The binder covers a mixed surface on bacterial GTP cyclohydrolase I: an exposed strand edge, flanked by helices that present both hydrophobic and charged side chains. The starting design is a 75-residue minibinder whose first strand pairs with that edge through backbone hydrogen bonds.

Target sequence: MVPFFSLCEHHLLPFFGTATIGYVPAGRIVGLSKIPRLVHHFVRGLQNQERLAQQVAKCLSELLKPKGVGVILHARHLCMEMRGVQIAGTVTTTSALRGVFLEDPRCRREFLDFDAKNGA

Starting design: QNDNDYERGLFNLDEDGWLYVKFRENKEKIDVDEFLKYLSDDDDEFYEELKNDEEKEVKPYKEGDAYYMDLKFKQ

Predicted structure:
Amino acid sequence: MVPFFSLCEHHLLPFFGTATIGYVPAGRIVGLSKIPRLVHHFVRGLQNQERLAQQVAKCLSELLKPKGVGVILHARHLCMEMRGVQIAGTVTTTSALRGVFLEDPRCRREFLDFDAKNGA
Amino acid sequence: QNDNDYERGLFNLDEDGWLYVKFRENKEKIDVDEFLKYLSDDDDEFYEELKNDEEKEVKPYKEGDAYYMDLKFKQ
């Protein structure tokens, strides 16, 4: 078991949480084992949560050439909890939507509903 | 085609390492073994691991005119 975990490039403190990924294939679907591997590839080293979401989305777009890609990250940042901000347990959400996930509200709604059920 | 009629896959990796998959297919029933093999992408070792995983949950079902496969798997 390996949760989503990375280090904030500005404060060198961890952020961690869940990743929700969707795509509409144009021929190939990604293998099951590749989704966690892709996420873990980009979380190595120092990161920015917004950049992380964009990097995962871009990689999927280049690898699979899909009709659309969606990435949503929910993460807690220890720097927000440890630096006197009184928002314990605050979850920061970033997203990167491409293609039909950006352009089709019904496709986007289905993706967001899936994330709400499983991601928070 | 309207976008609601196309194939798509949704994946969620949670904090405990569980992978949740919801896959949608418009045209025909999804065979469980074929789905697992497809998701393994010619990785026979991973396919055997996935097939033999007693904690995984696999649920094929139909809703409306579409066929779905829900999968829960801890890597």

All structures and binding effects here are computed estimates that experiments would have to confirm. Each variant is made from the working design, the best so far, and compared with it.

Q: Binder Gly17, in the second strand, only grazes the target's Val2. What happens with isoleucine in place of Gly17?

A: Predicted affinity is lower, and the variant has no reliable placement on the target. Glycine may allow a backbone shape or close approach that a branched side chain cannot. The starting design stays.

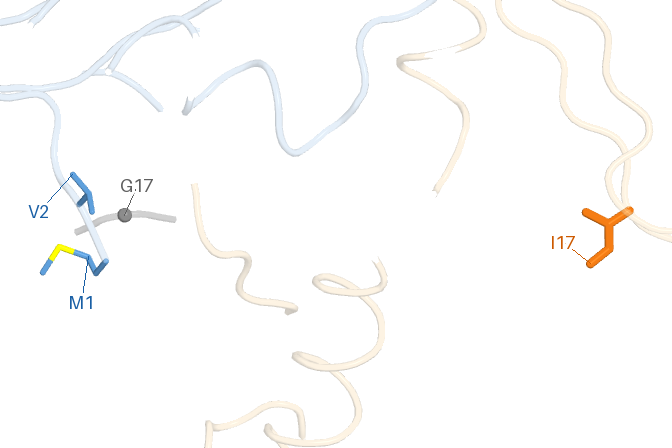
Isoleucine in place of Gly17, laid onto the earlier pose near target Met1 and Val2, with the old side chain gray, the new one orange and target residues blue. Each close-up shows one of several predicted models, with close polar atoms joined by dashes; a bond that most other predictions lack is treated as absent in the text.

Q: The binder's last residue, Gln75, rests against target Pro36. How does isoleucine in place of Gln75 fare?

A: It is predicted to be neutral and is not kept. Isoleucine also rests on Pro36, while binder Tyr20 settles against target Asn118. Extra hydrophobicity at this chain end seems to add little.

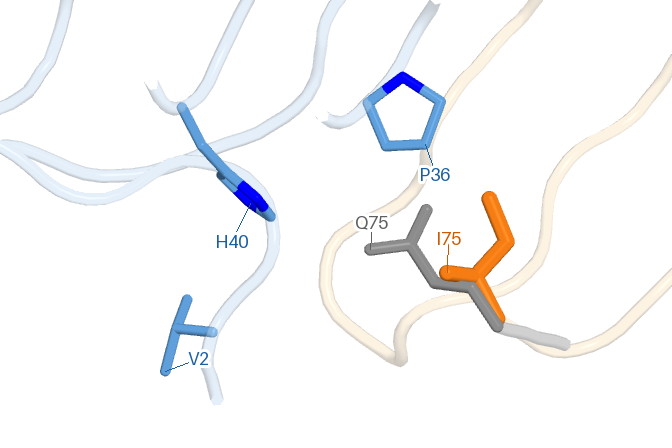
Isoleucine in place of Gln75, with target Val2, Pro36 and His40.

Q: Tyr20, on the binder's second strand, brushes target Phe114 and Asn118. What about leucine in place of Tyr20?

A: This is expected to reduce affinity sharply, so it is dropped. No dependable binding arrangement emerges. Such light contacts do not explain so large a loss, though leucine may suit the strand less well.

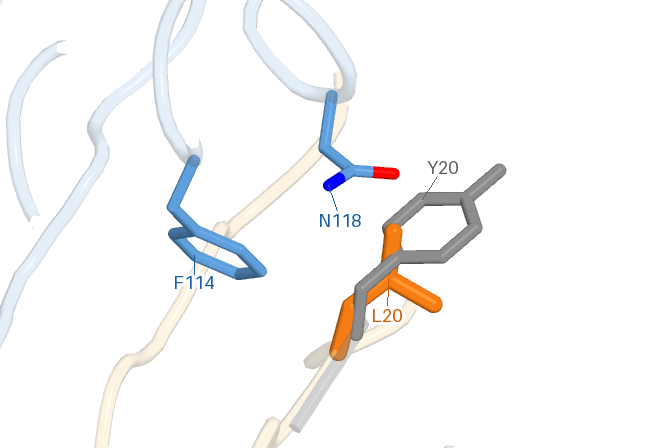
Leucine in place of Tyr20, with target Phe114 and Asn118.

Q: Farther along that strand, binder Lys22 lies against target Phe114. What does alanine in place of Lys22 do?

A: The variant ranks far lower, cannot be docked with confidence, and is discarded. Lysine's long hydrocarbon stem can cover an aromatic ring, and alanine is probably too short to do so.

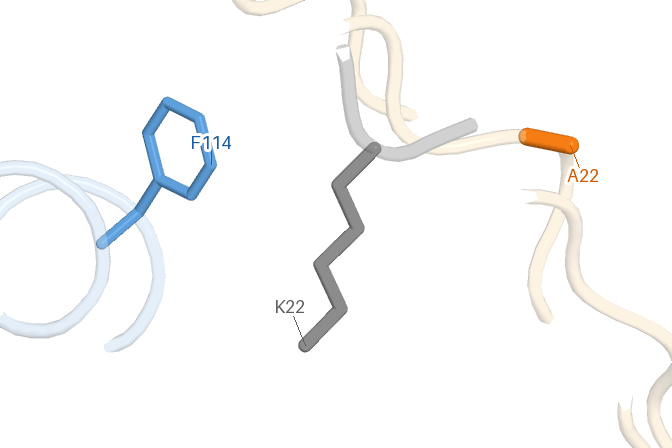
Alanine in place of Lys22, laid onto the earlier pose beside target Phe114.

Q: Consider serine in place of Asp16, phenylalanine in place of Tyr38 and glutamate in place of Leu71. Binder Asp16, in a loop, skims target Met1; Tyr38, in the first helix, leans on Ile29; and Leu71, in the fourth strand, just reaches Leu32. What is their joint effect?

A: They are predicted to destabilize the complex severely, and none is kept. The binder's position becomes uncertain. Putting a charge where leucine was could disturb the hydrophobic interior, but the changes cannot be judged separately.

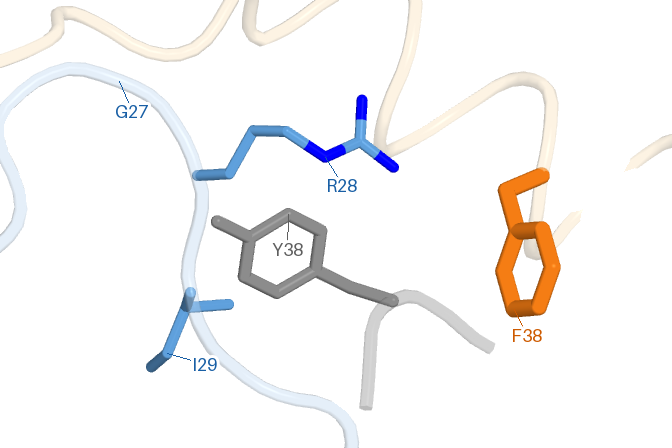
Phenylalanine in place of Tyr38, laid onto the earlier pose near target Gly27, Arg28 and Ile29.

Q: Binder Phe11, in the first strand, makes backbone hydrogen bonds with target Ile21 and nestles among Ile21, Tyr23, Leu32 and Ile35. Tyr20 brushes Phe114 and Asn118, and loop residue Asp41 forms a salt bridge with Lys34. What follows from isoleucine in place of Phe11, phenylalanine in place of Tyr20 and asparagine in place of Asp41?

A: Predicted affinity is much lower, with no trustworthy model of the complex, so the set is dropped. Losing the ring at position 11 could leave a hydrophobic hollow underfilled, but the missing hydroxyl or charge might also contribute.

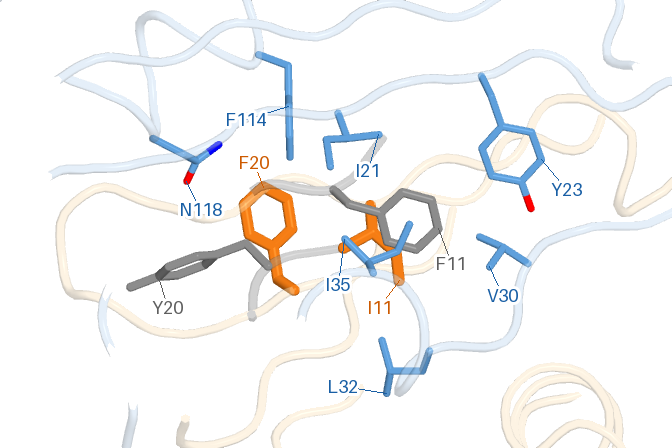
Isoleucine in place of Phe11 and phenylalanine in place of Tyr20, laid onto the earlier pose with target Ile21, Tyr23, Leu32, Ile35, Phe114 and Asn118.

Q: Leu50, in the binder's second helix, contacts target Leu32. What is the effect of proline in place of Leu50?

A: It is predicted to be strongly deleterious and is set aside. The binder finds no convincing seat. Proline lacks the backbone hydrogen that a helix needs, so it probably distorts this one.

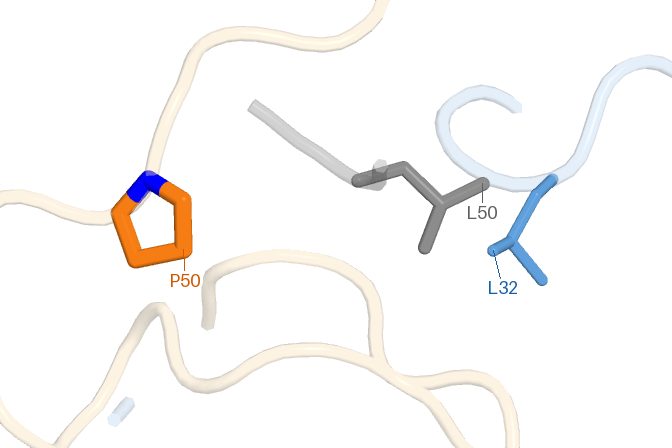
Proline in place of Leu50, laid onto the earlier pose near target Leu32.

Q: Binder Lys74, in the fourth strand, has no lasting contact with the target. How does aspartate in place of Lys74 compare?

A: It ranks far lower, again without a credible bound structure, and the starting design stays. The contacts offer no explanation. Aspartate is a poor strand former and adds negative charge to an already acidic binder, either of which might matter.

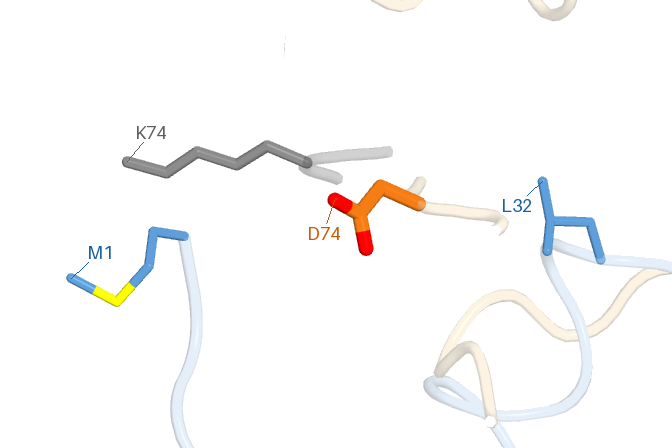
Aspartate in place of Lys74, laid onto the earlier pose with target Met1 and Leu32.

Q: Arg8, in the binder's first strand, lies against target Val24 and Glu110 and forms a salt bridge with the latter. What happens with methionine in place of Arg8?

A: The change is expected to enhance affinity, and this becomes the working design. Methionine keeps both neighbours and also reaches target Phe101, while binder Arg24 takes over the salt bridge. Binder Leu10 loses contact with Glu110, and Leu50 with Leu32. A flexible, nonpolar chain probably suits the Val24 and Phe101 patch better than a charged one.

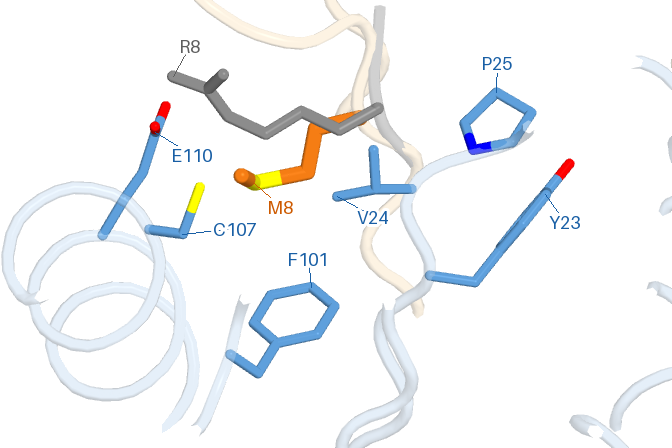
Methionine in place of Arg8, with target Tyr23, Val24, Pro25, Phe101, Cys107 and Glu110.

Q: In the working design, binder Tyr38 only grazes target Ile29. What does leucine in place of Tyr38 bring?

A: Predicted affinity is higher, so Leu38 is carried forward with Met8. Leucine lightly touches target Ile29, Leu32 and Ser33. Elsewhere, binder Asn2 hydrogen-bonds to Glu110, Asp41 hydrogen-bonds to Ser33, and Leu10 meets Phe111. Since leucine's own contacts are faint, the smaller side chain may work by letting the binder settle.

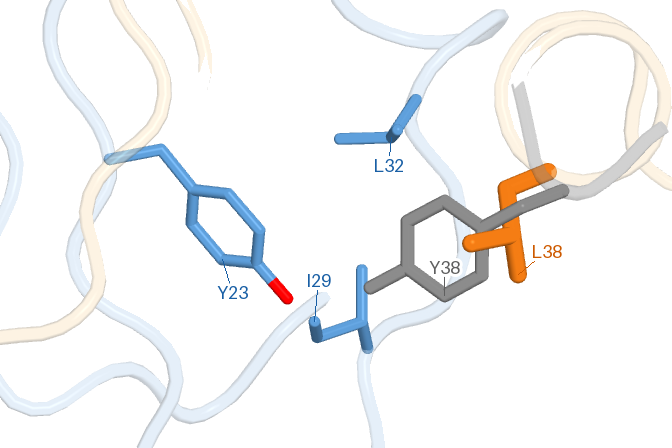
Leucine in place of Tyr38, with target Tyr23, Ile29 and Leu32.

Q: Binder loop residue Glu15 sits against target Gly17, second-strand Glu25 skims Ile29, and Leu38 skims Ile29, Leu32 and Ser33. What comes of aspartate in place of Glu15, with tryptophan in place of both Glu25 and Leu38?

A: The combination is predicted to destabilize the complex and is not adopted. Asp15 meets target Pro3 and Thr18, Trp38 rests on Ile29, and Trp25 finds no steady partner. Binder Phe11, Leu19 and Val21 gain packing, but Asn2 lets go of Glu110, and Asn4 of Arg106 and Cys107. The added bulk may shift the binder, though no single change can be blamed.

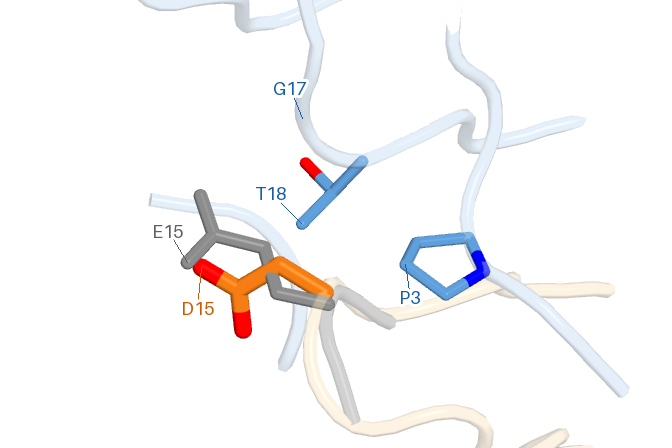
Aspartate in place of Glu15, with target Pro3, Gly17 and Thr18.

Q: Binder Gly17 now lies just within reach of target Met1 and Pro3. What about glutamate in place of Gly17?

A: This is expected to reduce affinity greatly, and glycine stays. The variant cannot be placed reliably. With both a hydrophobic and a charged replacement ranking lower, the likely requirement is glycine's small size or backbone freedom.

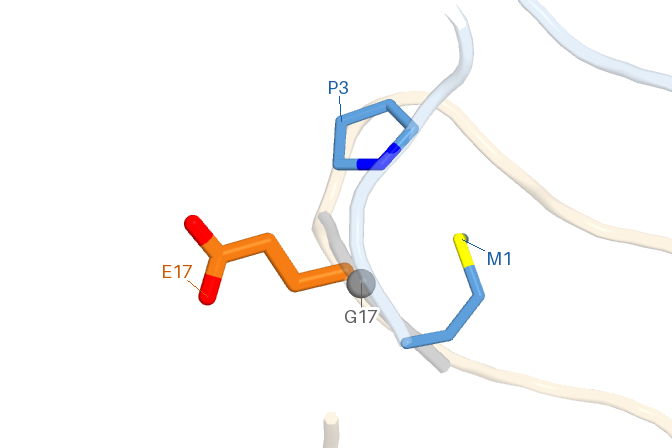
Glutamate in place of Gly17, with target Met1 and Pro3.

Q: Leu10, in the binder's first strand, presses on target Phe111 and Phe114. How does valine in place of Leu10 do?

A: It ranks about the same, so leucine remains. Valine reaches both rings, and binder Asp3 gains a backbone hydrogen bond to target Arg106. Either aliphatic side chain seems adequate here.

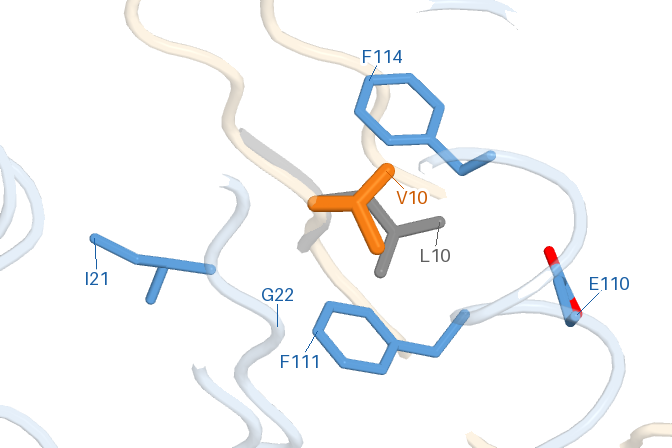
Valine in place of Leu10, with target Ile21, Gly22, Glu110, Phe111 and Phe114.

Q: On the same strand, binder Leu13 pairs its backbone with target Ala19 and contacts Pro36 and Val39. What does isoleucine in place of Leu13 do?

A: Predicted affinity is essentially unchanged, and the change is not kept. Isoleucine preserves those contacts and adds target Met1, while binder Asn2 loses its hydrogen bond to Glu110. Rearranging the same carbons apparently gains little.

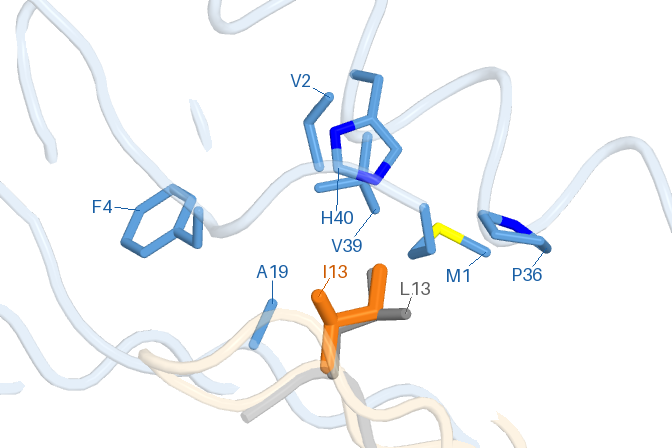
Isoleucine in place of Leu13, with target Met1, Ala19, Pro36 and Val39.

Q: Binder Asn12 hydrogen-bonds to target Thr20 and the Ala19 backbone, and lies against Phe114 and Asn118. Leu13 contacts Ala19, Pro36 and Val39, and Tyr20 brushes Phe114 and Asn118. What results from lysine in place of Asn12, phenylalanine in place of Leu13 and threonine in place of Tyr20?

A: Together they are predicted to be beneficial, and all three enter the working design. Lys12 lies along target Phe114 and Asp115, hydrogen-bonding to their backbone. Phe13 keeps the Ala19 pairing and spreads over Ala19, Ile21, Ile35, Pro36 and Val39, while Thr20 sits against Phe114.

Binder Asp14 also pairs with the backbone of target Phe4, Phe35 meets Leu32, and Gln75 hydrogen-bonds to His40. In exchange, Asp41 loses Gly31 and its Lys34 salt bridge, and Leu39 loses a backbone bond to Ser33. A better-filled hydrophobic hollow, a lysine capping the target's helix and a strand-friendly threonine could each help, but none is tested alone.

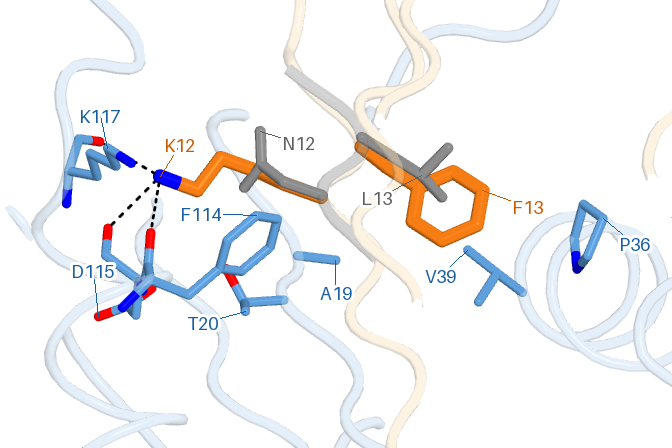
Phenylalanine in place of Leu13 and lysine in place of Asn12, with target Ala19, Pro36, Val39, Phe114 and Asp115.

Q: Binder Asp41 now sits loosely beside target Ser33, Lys34 and Arg37. What happens with leucine in place of Asp41?

A: The variant ranks lower, so aspartate stays. Leucine only skims target Gly31. Binder Leu39 gains a backbone bond to Leu32 and Asp43 a hydrogen bond to Ser33, but Leu10 loses Phe111, and Lys12 loses its Phe114 backbone bond and its packing on Asp115. Aspartate probably suits this positively charged neighbourhood even without a steady salt bridge.

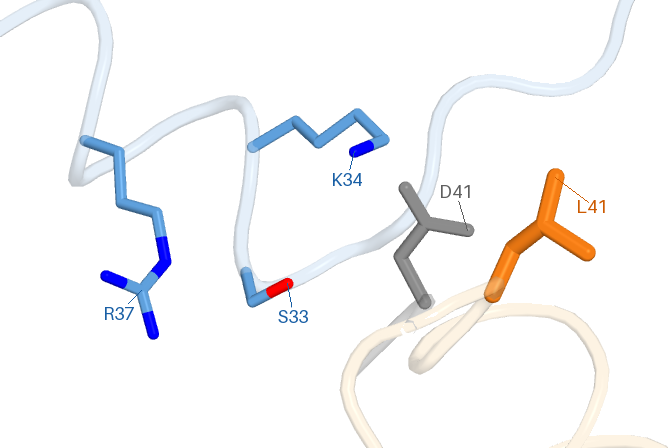
Leucine in place of Asp41, with target Ser33, Lys34 and Arg37.

The best design overall carries Met8, Lys12, Phe13, Thr20 and Leu38. It ranks far higher than the start, and its interface is predicted with confidence.

Final design: QNDNDYEMGLFKFDEDGWLTVKFRENKEKIDVDEFLKLLSDDDDEFYEELKNDEEKEVKPYKEGDAYYMDLKFKQ

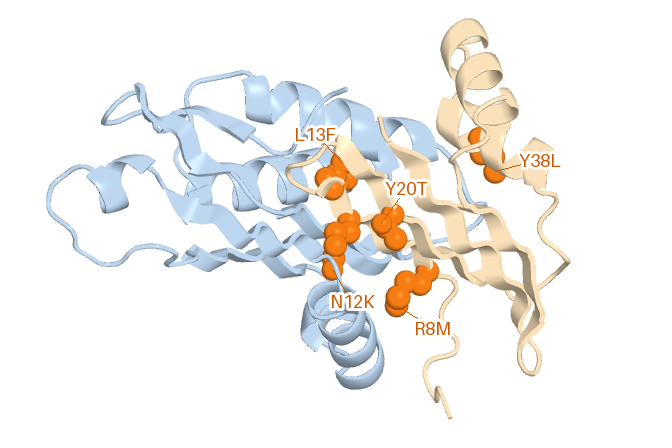
The final complex, with the target pale blue, the binder pale orange and side chains that differ from the start as orange spheres.

For this target, the predictions favor a binder strand whose Gly9, Phe11 and Phe13 pair with the backbone of target Tyr23, Ile21 and Ala19. They favor nonpolar side chains along it: methionine at 8 against Val24 and Phe101, leucine or valine at 10 against Phe111 and Phe114, and, on the evidence of combined changes, aromatic rings at 11 and 13 near Ile35.

Target Phe114 is covered by binder Lys12, Thr20 and Lys22, while Leu38 fits beside Ile29 and Leu32. Around the rim, the models favor complementary charges, with binder Arg24 facing Glu110, Glu15 facing Arg76 and Asp42 facing Arg37. They argue against replacing binder Gly17, trimming Lys22 to alanine, and placing leucine at 20 or 41, proline at 50 or aspartate at 74.